# Mutating an antibody against a sponge death domain protein

The target was a death domain-containing protein from the sponge Amphimedon queenslandica, and the binder was an antibody Fv. All structures and outcomes here are model predictions, untested by experiment.

Target sequence: LKQLMKIFMPSVNHYELIGIGLGVDVSDLQPLPTMTVTNLRLVFQRWMDSGQDVNWDKLIEVCQDYPEQLGKAKNTLDNLLL

Starting design: VH: QVQLVQSGAEVKKPGASVKVSCKASGYTFTKYPVGWFRQAPGQGLEWIGDIYPNNGNTNYNEIFKGKATMTADTSTNTAYMELSSLRSEDTAVYYCSRRDLYRGYDYWGQGTLVTVSS VL: DIQMTQRPDSLSASVGDRVTMSCKSSQSLSFLNLFNDALTWYQQKPGQPPKLLIYWASRRYSGVPDRFSGSGSGTDFTFTISSLQPEDIATYYCQNGLRGNFTFGQGTKVEIK

Modelled complex:
Amino acid sequence: LKQLMKIFMPSVNHYELIGIGLGVDVSDLQPLPTMTVTNLRLVFQRWMDSGQDVNWDKLIEVCQDYPEQLGKAKNTLDNLLL
Amino acid sequence: QVQLVQSGAEVKKPGASVKVSCKASGYTFTKYPVGWFRQAPGQGLEWIGDIYPNNGNTNYNEIFKGKATMTADTSTNTAYMELSSLRSEDTAVYYCSRRDLYRGYDYWGQGTLVTVSS
Amino acid sequence: DIQMTQRPDSLSASVGDRVTMSCKSSQSLSFLNLFNDALTWYQQKPGQPPKLLIYWASRRYSGVPDRFSGSGSGTDFTFTISSLQPEDIATYYCQNGLRGNFTFGQGTKVEIK
Repeated sequence: LKQLMKIFMPSVNHYELIGIGLGVDVSDLQPLPTMTVTNLRLVFQRWMDSGQDVNWDKLIEVCQDYPEQLGKAKNTLDNLLL
Repeated sequence: QVQLVQSGAEVKKPGASVKVSCKASGYTFTKYPVGWFRQAPGQGLEWIGDIYPNNGNTNYNEIFKGKATMTADTSTNTAYMELSSLRSEDTAVYYCSRRDLYRGYDYWGQGTLVTVSS
Repeated sequence: DIQMTQRPDSLSASVGDRVTMSCKSSQSLSFLNLFNDALTWYQQKPGQPPKLLIYWASRRYSGVPDRFSGSGSGTDFTFTISSLQPEDIATYYCQNGLRGNFTFGQGTKVEIK
């Protein structure tokens, strides 16, 4: 979880988009500027706990579907696999 | 439809050089590394290296450093691999392949036989 | 450098048999200590280039029949053909998918009895 938060922190304001892409329920997350880090952590925790499509493929697919919002996170992952 | 088409078979004498080409089509050439591989007759696959066409950066298998030189031409969507100072043990089929960073080498060229004989 | 060791070197089986082979890496293939491991399986038929079958240890590539499967984690990986078909005569290679040195195992040759 810590490594995912580090990679996606530059995209923290897009936690709702990440949650929708991963198939995570985000309807109860508070849309406050002070909650973005907590909300992103909840999104990843809910995804990992769901047991559905918890793999690198799904995470990369979400990044590819939203290149403008998730481009920095995608670049970080790409560089680790180069 | 993704395709990688390699140049034809080569026969060379020891000490010569050979340059194998790999023309890509059906995808954005600069988005994917191109890997190069060697397979000697009856032997397994050896990774030679990857080239990243977007910036020309290379990552070589240590045993091929100084032997192989990879380049890419983004204007023609073509990757190249040159082998220098050829020896008889360099006789092999050479492959290029596109690397999807997350799935691996998903599309391969047809192979180029390089024969080194005196 | 990560070394990949496959077993057996060759095997012979009848059509319809379940075929299993192993791949062992000298180091863990875990990526960021998360999710599935970076281990890839290829099929190479005589006279043809390799074909990607399995990636991330267990994920089938598009168009790959479901009789082909992969499992394992860390350093120990298994590739299985659930019901061997005549067209599966090939050499199967595992490959390290982690950054740095994308080494192959020496291959497992599969033949029909």

Residues are numbered sequentially along each chain, not by an antibody scheme.

The starting design laid VL CDR-L1 against a largely hydrophobic patch that included the target's Leu4, Trp47 and Trp56. VL Tyr55 and Arg59 met the target's Asp57, while VH CDR-H2, VH CDR-H3 and VL CDR-L3 gathered around its C-terminal end, from Asp78 to Leu82. Each trial mutated the best design so far, called the parent.

## 1. VL Gly97 to Arg

With VL Gly97 changed to Arg, the binder ended up with worse predicted binding. Neither residue made steady contact from this CDR-L3 position, and VL Trp56 even gained packing on target Leu81, so the contacts did not explain the decline.

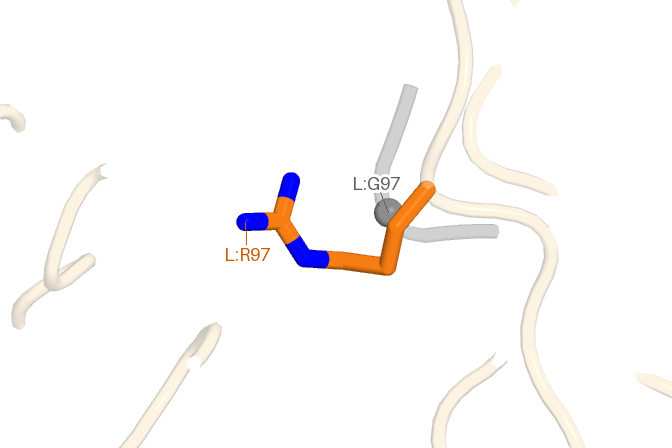
VL Gly97 to Arg, with the old side chain gray and the new one orange; target residues, blue in these close-ups, are too distant to appear here. Each close-up shows one of several predicted models, with close polar atoms joined by dashes; the text goes by what most predictions agree on, which may be fewer bonds.

## 2. VL Arg59 to Val

After VL Arg59 became Val, the binder was predicted to hold the target far more loosely than the parent did. In CDR-L2, the arginine had packed against target Asp57 and formed a salt bridge with it. The variant had no reliable pose, probably because short, uncharged valine could not replace that pairing.

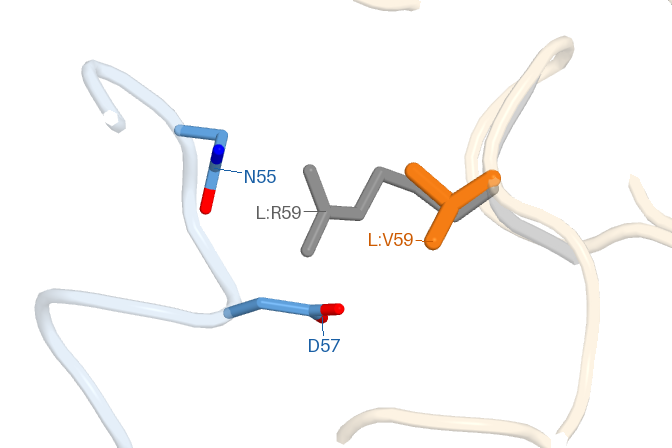
VL Arg59 to Val, overlaid on the parent's pose, near target Asn55 and Asp57.

## 3. VL Phe35 to Leu

Carrying Leu in place of VL Phe35, the binder was predicted to bind much worse than the parent. This CDR-L1 ring had rested against target Leu4, Trp47, Val54, Asn55 and Trp56. With leucine, no convincing pose emerged, suggesting that a smaller hydrophobic side chain could not fill the space.

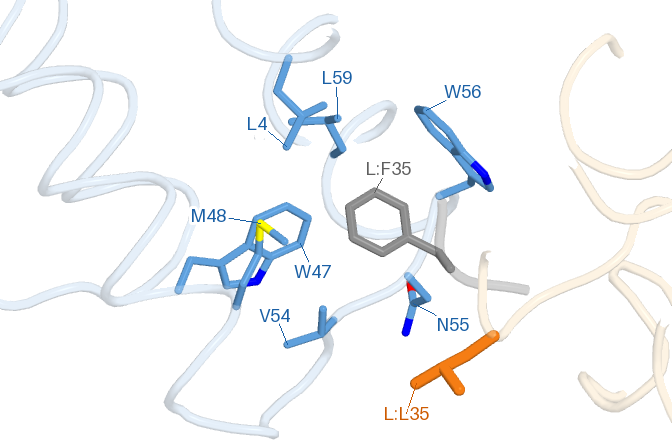
VL Phe35 to Leu, overlaid on the parent's pose, among target residues including Leu4, Trp47 and Trp56.

## 4. VH Leu101 to Ile and VL Ser30 to Asn

As for VH Leu101 to Ile with VL Ser30 to Asn, predicted binding improved. In CDR-H3, isoleucine packed on target Asp78 and Leu82 just as leucine had. VL position 30 made no steady contact before or after, but its neighbor Phe31 gained a backbone hydrogen bond to target Trp56. That bond may have helped, though neither mutation could be credited alone. Both were carried forward.

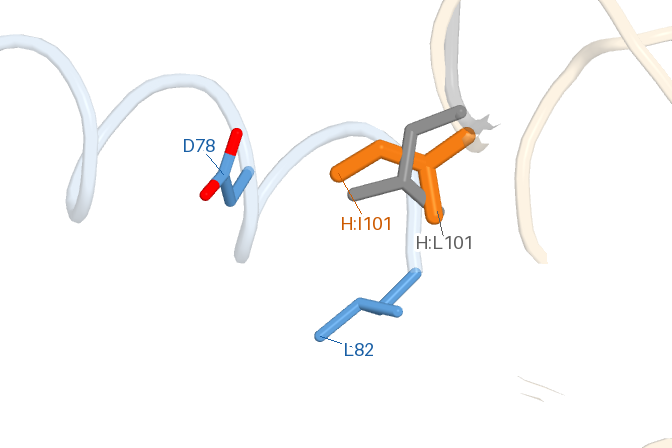
VH Leu101 to Ile beside target Asp78 and Leu82.

## 5. VL Phe35 to Tyr

After VL Phe35 became Tyr, the modelled hold on the target was far looser than the parent's. The phenylalanine, which now also touched target Met48, sat in mostly nonpolar surroundings, and the tyrosine variant found no dependable pose. Its hydroxyl may have lacked room or a hydrogen-bond partner. Together with leucine's result, this pointed to a closely fitted site.

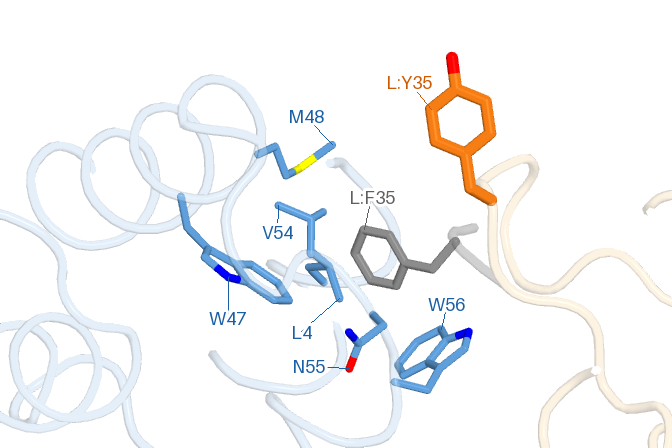
VL Phe35 to Tyr, overlaid on the parent's pose, with target Leu4, Trp47, Met48 and Trp56 nearby.

## 6. VL Leu34 to Ala

Carrying Ala at VL Leu34, the binder had weaker predicted binding than the parent. Alanine kept this CDR-L1 position's backbone hydrogen bond and packing with target Trp56, but no longer reached target Leu4. The lost hydrophobic contact likely outweighed a new hydrogen bond from VH Tyr102 to target Lys74.

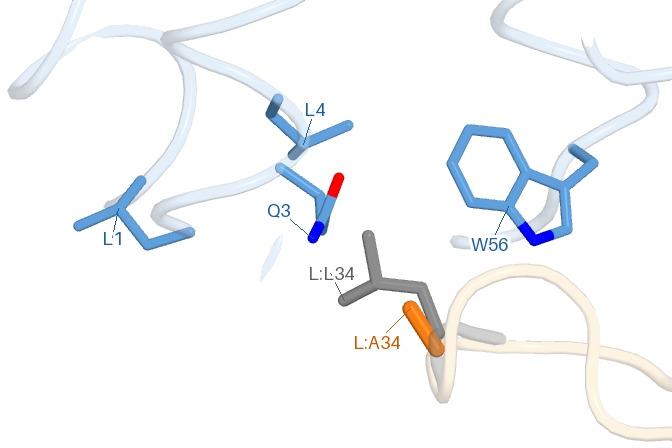
VL Leu34 to Ala near target Leu1, Gln3, Leu4 and Trp56.

## 7. VL Leu32 to Phe and VL Phe35 to Leu

With VL Leu32 changed to Phe and VL Phe35 to Leu, predicted binding ended up far worse. Leu32 had packed on target Trp56 and Leu80, and Phe35 on the patch around target Trp47. The swap left no trustworthy pose. Leucine at 35 had already had that effect alone, so little could be learned about position 32.

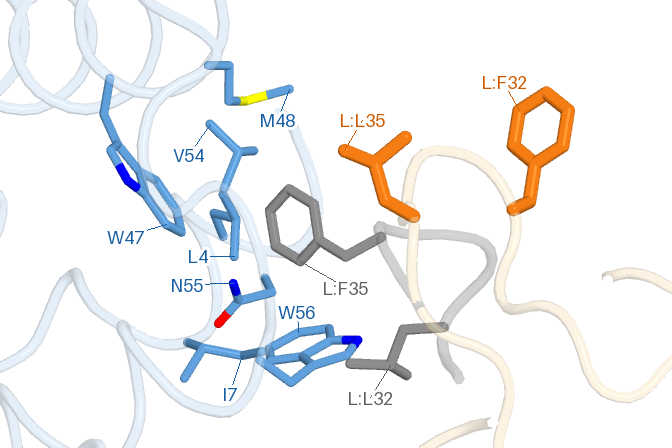
VL Leu32 to Phe and Phe35 to Leu, overlaid on the parent's pose, near target Leu4, Ile7, Trp47 and Trp56.

## 8. VH Tyr102 to Arg

After VH Tyr102 became Arg, the binder was predicted to grip the target more tightly than the parent did. From CDR-H3, tyrosine had packed on target Ile60 and Leu81 and hydrogen-bonded to Asp78. Arginine kept Ile60 but turned to other target residues, forming salt bridges with Asp57 and Glu61 and a hydrogen bond with Gln64. A long, positive side chain appeared well suited to this acidic helix face.

Elsewhere, VH Ile101 gained packing on target Leu81, VL Trp56 packed on target Asp57, and VL Arg59 added a salt bridge to target Asp53. VL Arg99 lost its hydrogen bond to the backbone of target Asn79. This variant became the parent.

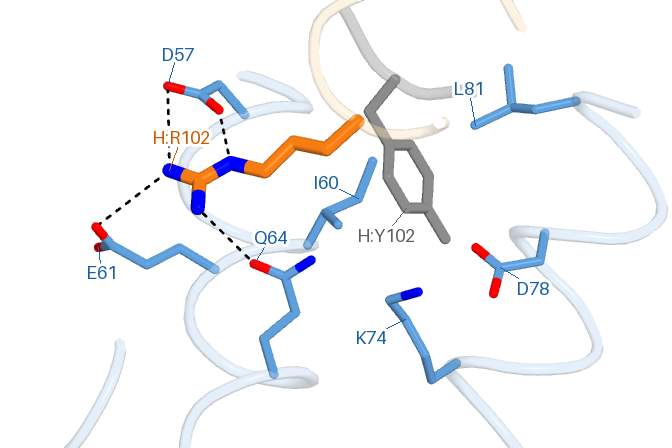
VH Tyr102 to Arg among target residues including Asp57, Ile60, Glu61, Gln64 and Asp78.

## 9. VL Leu34 to Asn

Carrying Asn at VL Leu34, the binder was expected to bind far worse than the parent. Leucine had lain against target Leu4 and Trp56, and the variant could not be placed with confidence. Alanine had merely shortened the side chain, whereas asparagine brought a polar amide to a greasy surface, which may explain the larger penalty.

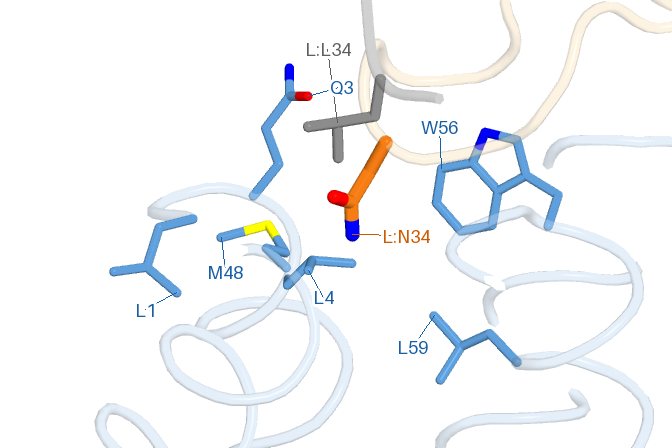
VL Leu34 to Asn, overlaid on the parent's pose, near target Leu4, Met48 and Trp56.

## 10. VL Asn36 to Met

As for VL Asn36 to Met, computed binding fell sharply. This CDR-L1 asparagine had packed on target Asn55 and hydrogen-bonded to the backbone of target Trp56. Methionine's side chain cannot offer a comparable bond, a plausible reason why the variant lacked a reliable pose.

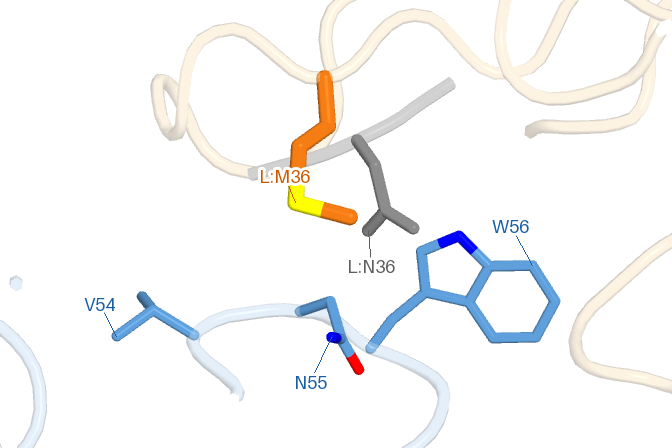
VL Asn36 to Met beside target Val54, Asn55 and Trp56.

## 11. VH Arg102 to Tyr and VL Arg99 to Lys

After VH Arg102 returned to Tyr and VL Arg99 became Lys, the predicted hold was looser than the parent's. In CDR-L3, lysine packed on target Leu82 as arginine had. Tyrosine touched target Ile60, Lys74, Asp78 and Leu81, but the salt bridges to Asp57 and Glu61 vanished, along with the neighboring gains from trial 8. That trial made the reversion the likelier cause, although lysine's share was unknown.

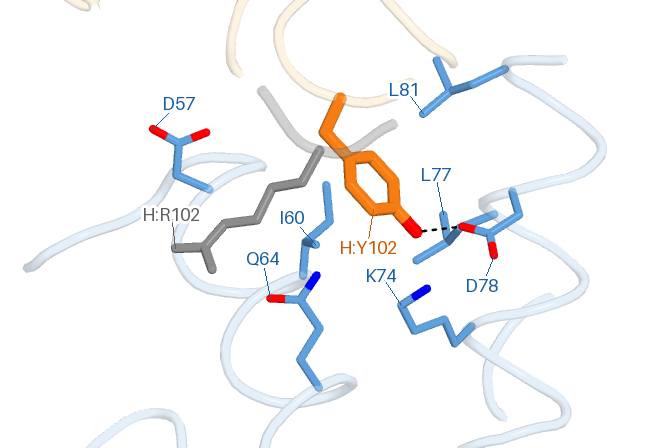
VH Arg102 to Tyr near target Asp57, Ile60, Lys74, Asp78 and Leu81.

## 12. VH Ile101 to Phe and VL Tyr55 to Met

Carrying VH Ile101 to Phe and VL Tyr55 to Met, the binder was modelled as binding much worse than the parent. Isoleucine had packed on target Asp78, Leu81 and Leu82, but phenylalanine sat against Ile60, Glu61 and Gln64 instead. VH Arg102 lost its packing on Ile60 and Glu61, and VH Arg103 replaced VH Arg99 in bonding to the backbone of target Leu81.

In the VL framework, methionine lost Tyr55's hydrogen bond and packing with target Asp57. The rearranged CDR-H3, the missing hydroxyl or both could have been responsible.

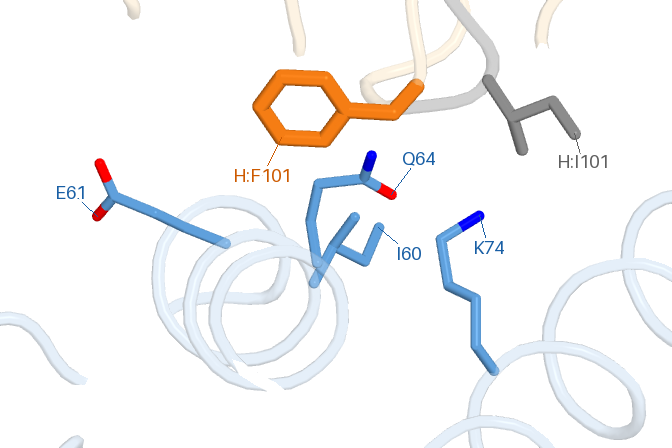
VH Ile101 to Phe, with the parent overlaid on the new pose, near target Ile60, Glu61, Gln64 and Lys74.

## 13. VL Phe35 to Leu

With VL Phe35 changed to Leu in the current parent, predicted binding ended up far worse. As in trial 3, removing the ring from the patch around target Trp47 and Trp56 left no credible pose. The improvements made since then evidently could not compensate.

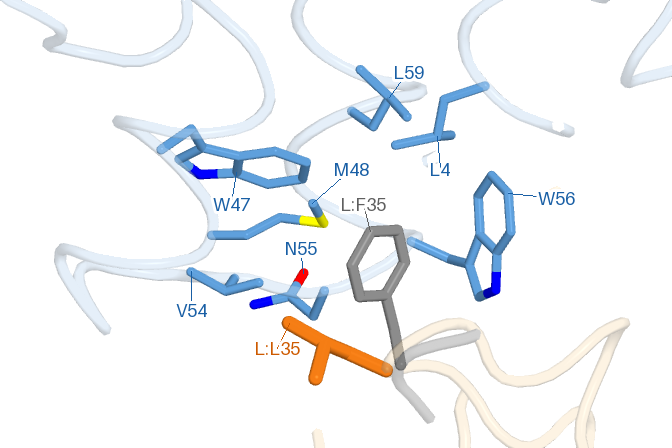
VL Phe35 to Leu, overlaid on the parent's pose, amid target Leu4, Trp47, Met48 and Trp56.

## 14. VL Arg59 to Gly and VL Phe102 to Tyr

After VL Arg59 became Gly and VL Phe102 became Tyr, the binder was predicted to hold on far more loosely than the parent. Glycine gave up the salt bridges to target Asp53 and Asp57 and the packing on Asn55. In CDR-L3, either ring at 102 only grazed target Leu81 and Leu82.

VH Asp100 took over from VH Arg102 in bonding to target Gln64, while VH Arg99 and Ile101 lost contacts with target Leu81 and Leu82, respectively. Given trial 2, losing the arginine was probably the main cost, though this pair could not establish that.

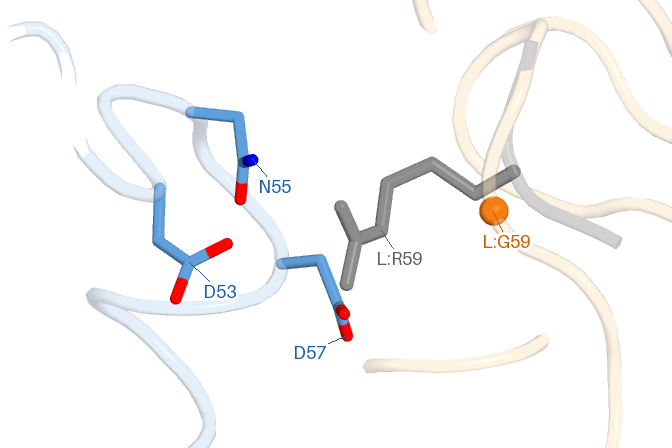
VL Arg59 to Gly near target Asp53, Asn55 and Asp57.

## 15. VL Trp56 to Val

Carrying Val at VL Trp56, the binder had much weaker predicted binding than the parent. This CDR-L2 tryptophan had spanned the target's own Trp56, Asp57 and Leu81. Valine was probably too small to cover that surface, and the variant's pose was uncertain.

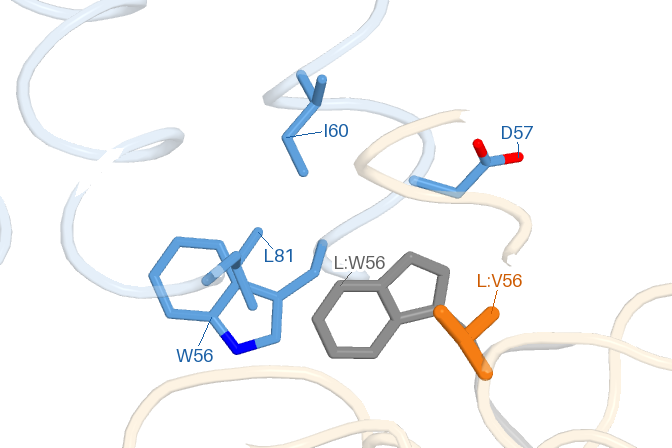
VL Trp56 to Val, overlaid on the parent's pose, near target Trp56, Asp57, Ile60 and Leu81.

## 16. VH Arg102 to Tyr and VH Tyr105 to His

As for VH Arg102 to Tyr with VH Tyr105 to His, predicted binding worsened. CDR-H3 position 105 had no steady contact with either residue. Tyr102 packed on target Ile60, Gln64, Asp78 and Leu81 and hydrogen-bonded to Lys74 and Asp78, yet the salt bridges and neighboring contacts that came with arginine disappeared again. Charge pairing seemed to matter more here than broad packing, although an indirect effect of histidine remained possible.

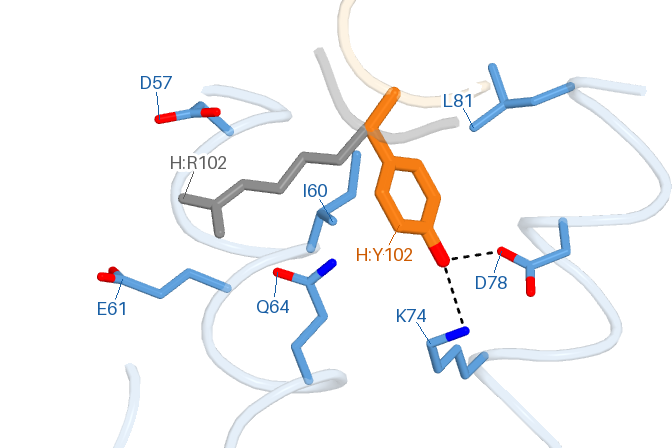
VH Arg102 to Tyr among target residues including Asp57, Glu61, Lys74 and Asp78.

## 17. VL Phe35 to Tyr and VL Tyr55 to Glu

After VL Phe35 became Tyr and VL Tyr55 became Glu, the computed grip was far looser than the parent's. Phe35 had occupied the patch by target Trp47, Tyr55 had hydrogen-bonded to target Asp57, and no clear pose survived their replacement. Glutamate might have repelled Asp57, but tyrosine at 35 had been enough to unsettle the pose in trial 5.

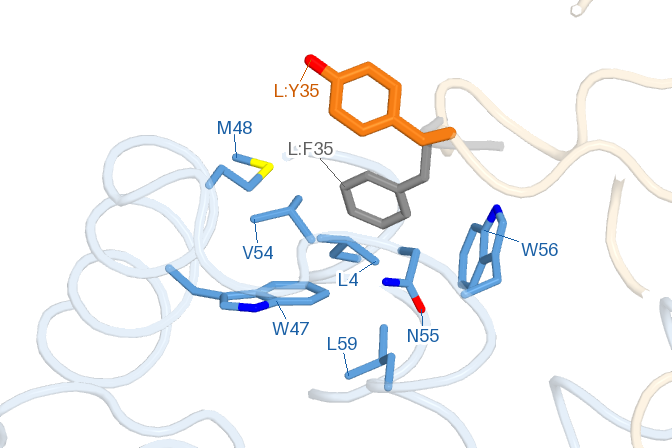
VL Phe35 to Tyr, overlaid on the parent's pose, near target Leu4, Trp47, Met48 and Trp56.

## 18. VH Tyr52 to Leu

Carrying Leu at VH Tyr52, the binder was predicted to bind better than the parent. Both residues packed on target Leu82 from CDR-H2. Leucine may have fitted that aliphatic partner more neatly, but the unchanged contact did not reveal why. The mutation was kept.

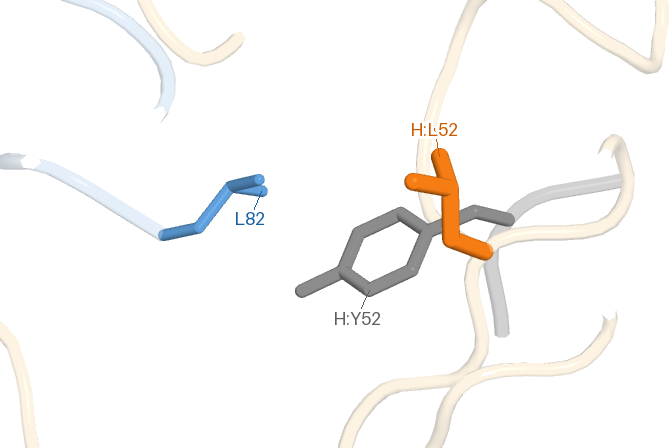
VH Tyr52 to Leu beside target Leu82.

## What this target wants

The best design came from trial 18 and combined VH Tyr52 to Leu, Leu101 to Ile and Tyr102 to Arg with VL Ser30 to Asn. Its interface was modelled with confidence, and its predicted binding was far better than the starting design's.

Final design: VH: QVQLVQSGAEVKKPGASVKVSCKASGYTFTKYPVGWFRQAPGQGLEWIGDILPNNGNTNYNEIFKGKATMTADTSTNTAYMELSSLRSEDTAVYYCSRRDIRRGYDYWGQGTLVTVSS VL: DIQMTQRPDSLSASVGDRVTMSCKSSQSLNFLNLFNDALTWYQQKPGQPPKLLIYWASRRYSGVPDRFSGSGSGTDFTFTISSLQPEDIATYYCQNGLRGNFTFGQGTKVEIK

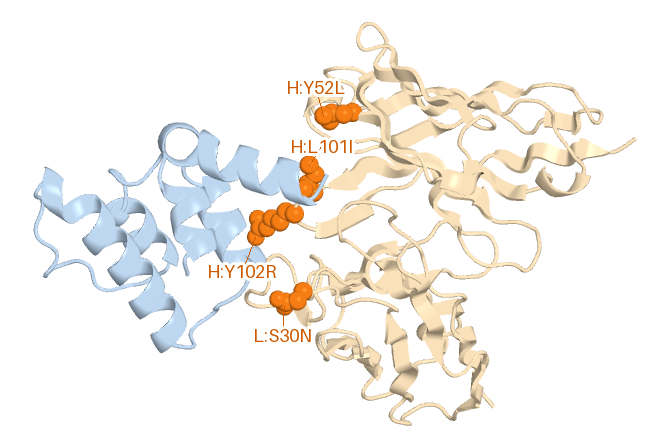
The final complex, with the target pale blue, the binder pale orange and the side chains that differ from the start as orange spheres.

The predictions favored a closely fitted hydrophobic surface around the target's Leu4, Trp47 and Trp56: phenylalanine at VL 35, leucine at VL 34 and the broad tryptophan at VL 56, with VL Asn36 bonding to the target backbone. Along the acidic stretch of target Asp53, Asp57 and Glu61, they favored arginines at VL 59 and VH 102. VL Tyr55 also bonded to Asp57 there, though it was never changed alone. At the target's C-terminal leucines, they favored leucine at VH 52 and, less certainly, isoleucine at VH 101.

The changes to avoid, on these predictions, were shrinking the hydrophobic side chains at VL 34, 35 or 56, adding polar groups at VL 34 or 35, replacing the amide at VL 36 with a nonpolar chain, and removing the positive charges facing the acidic stretch.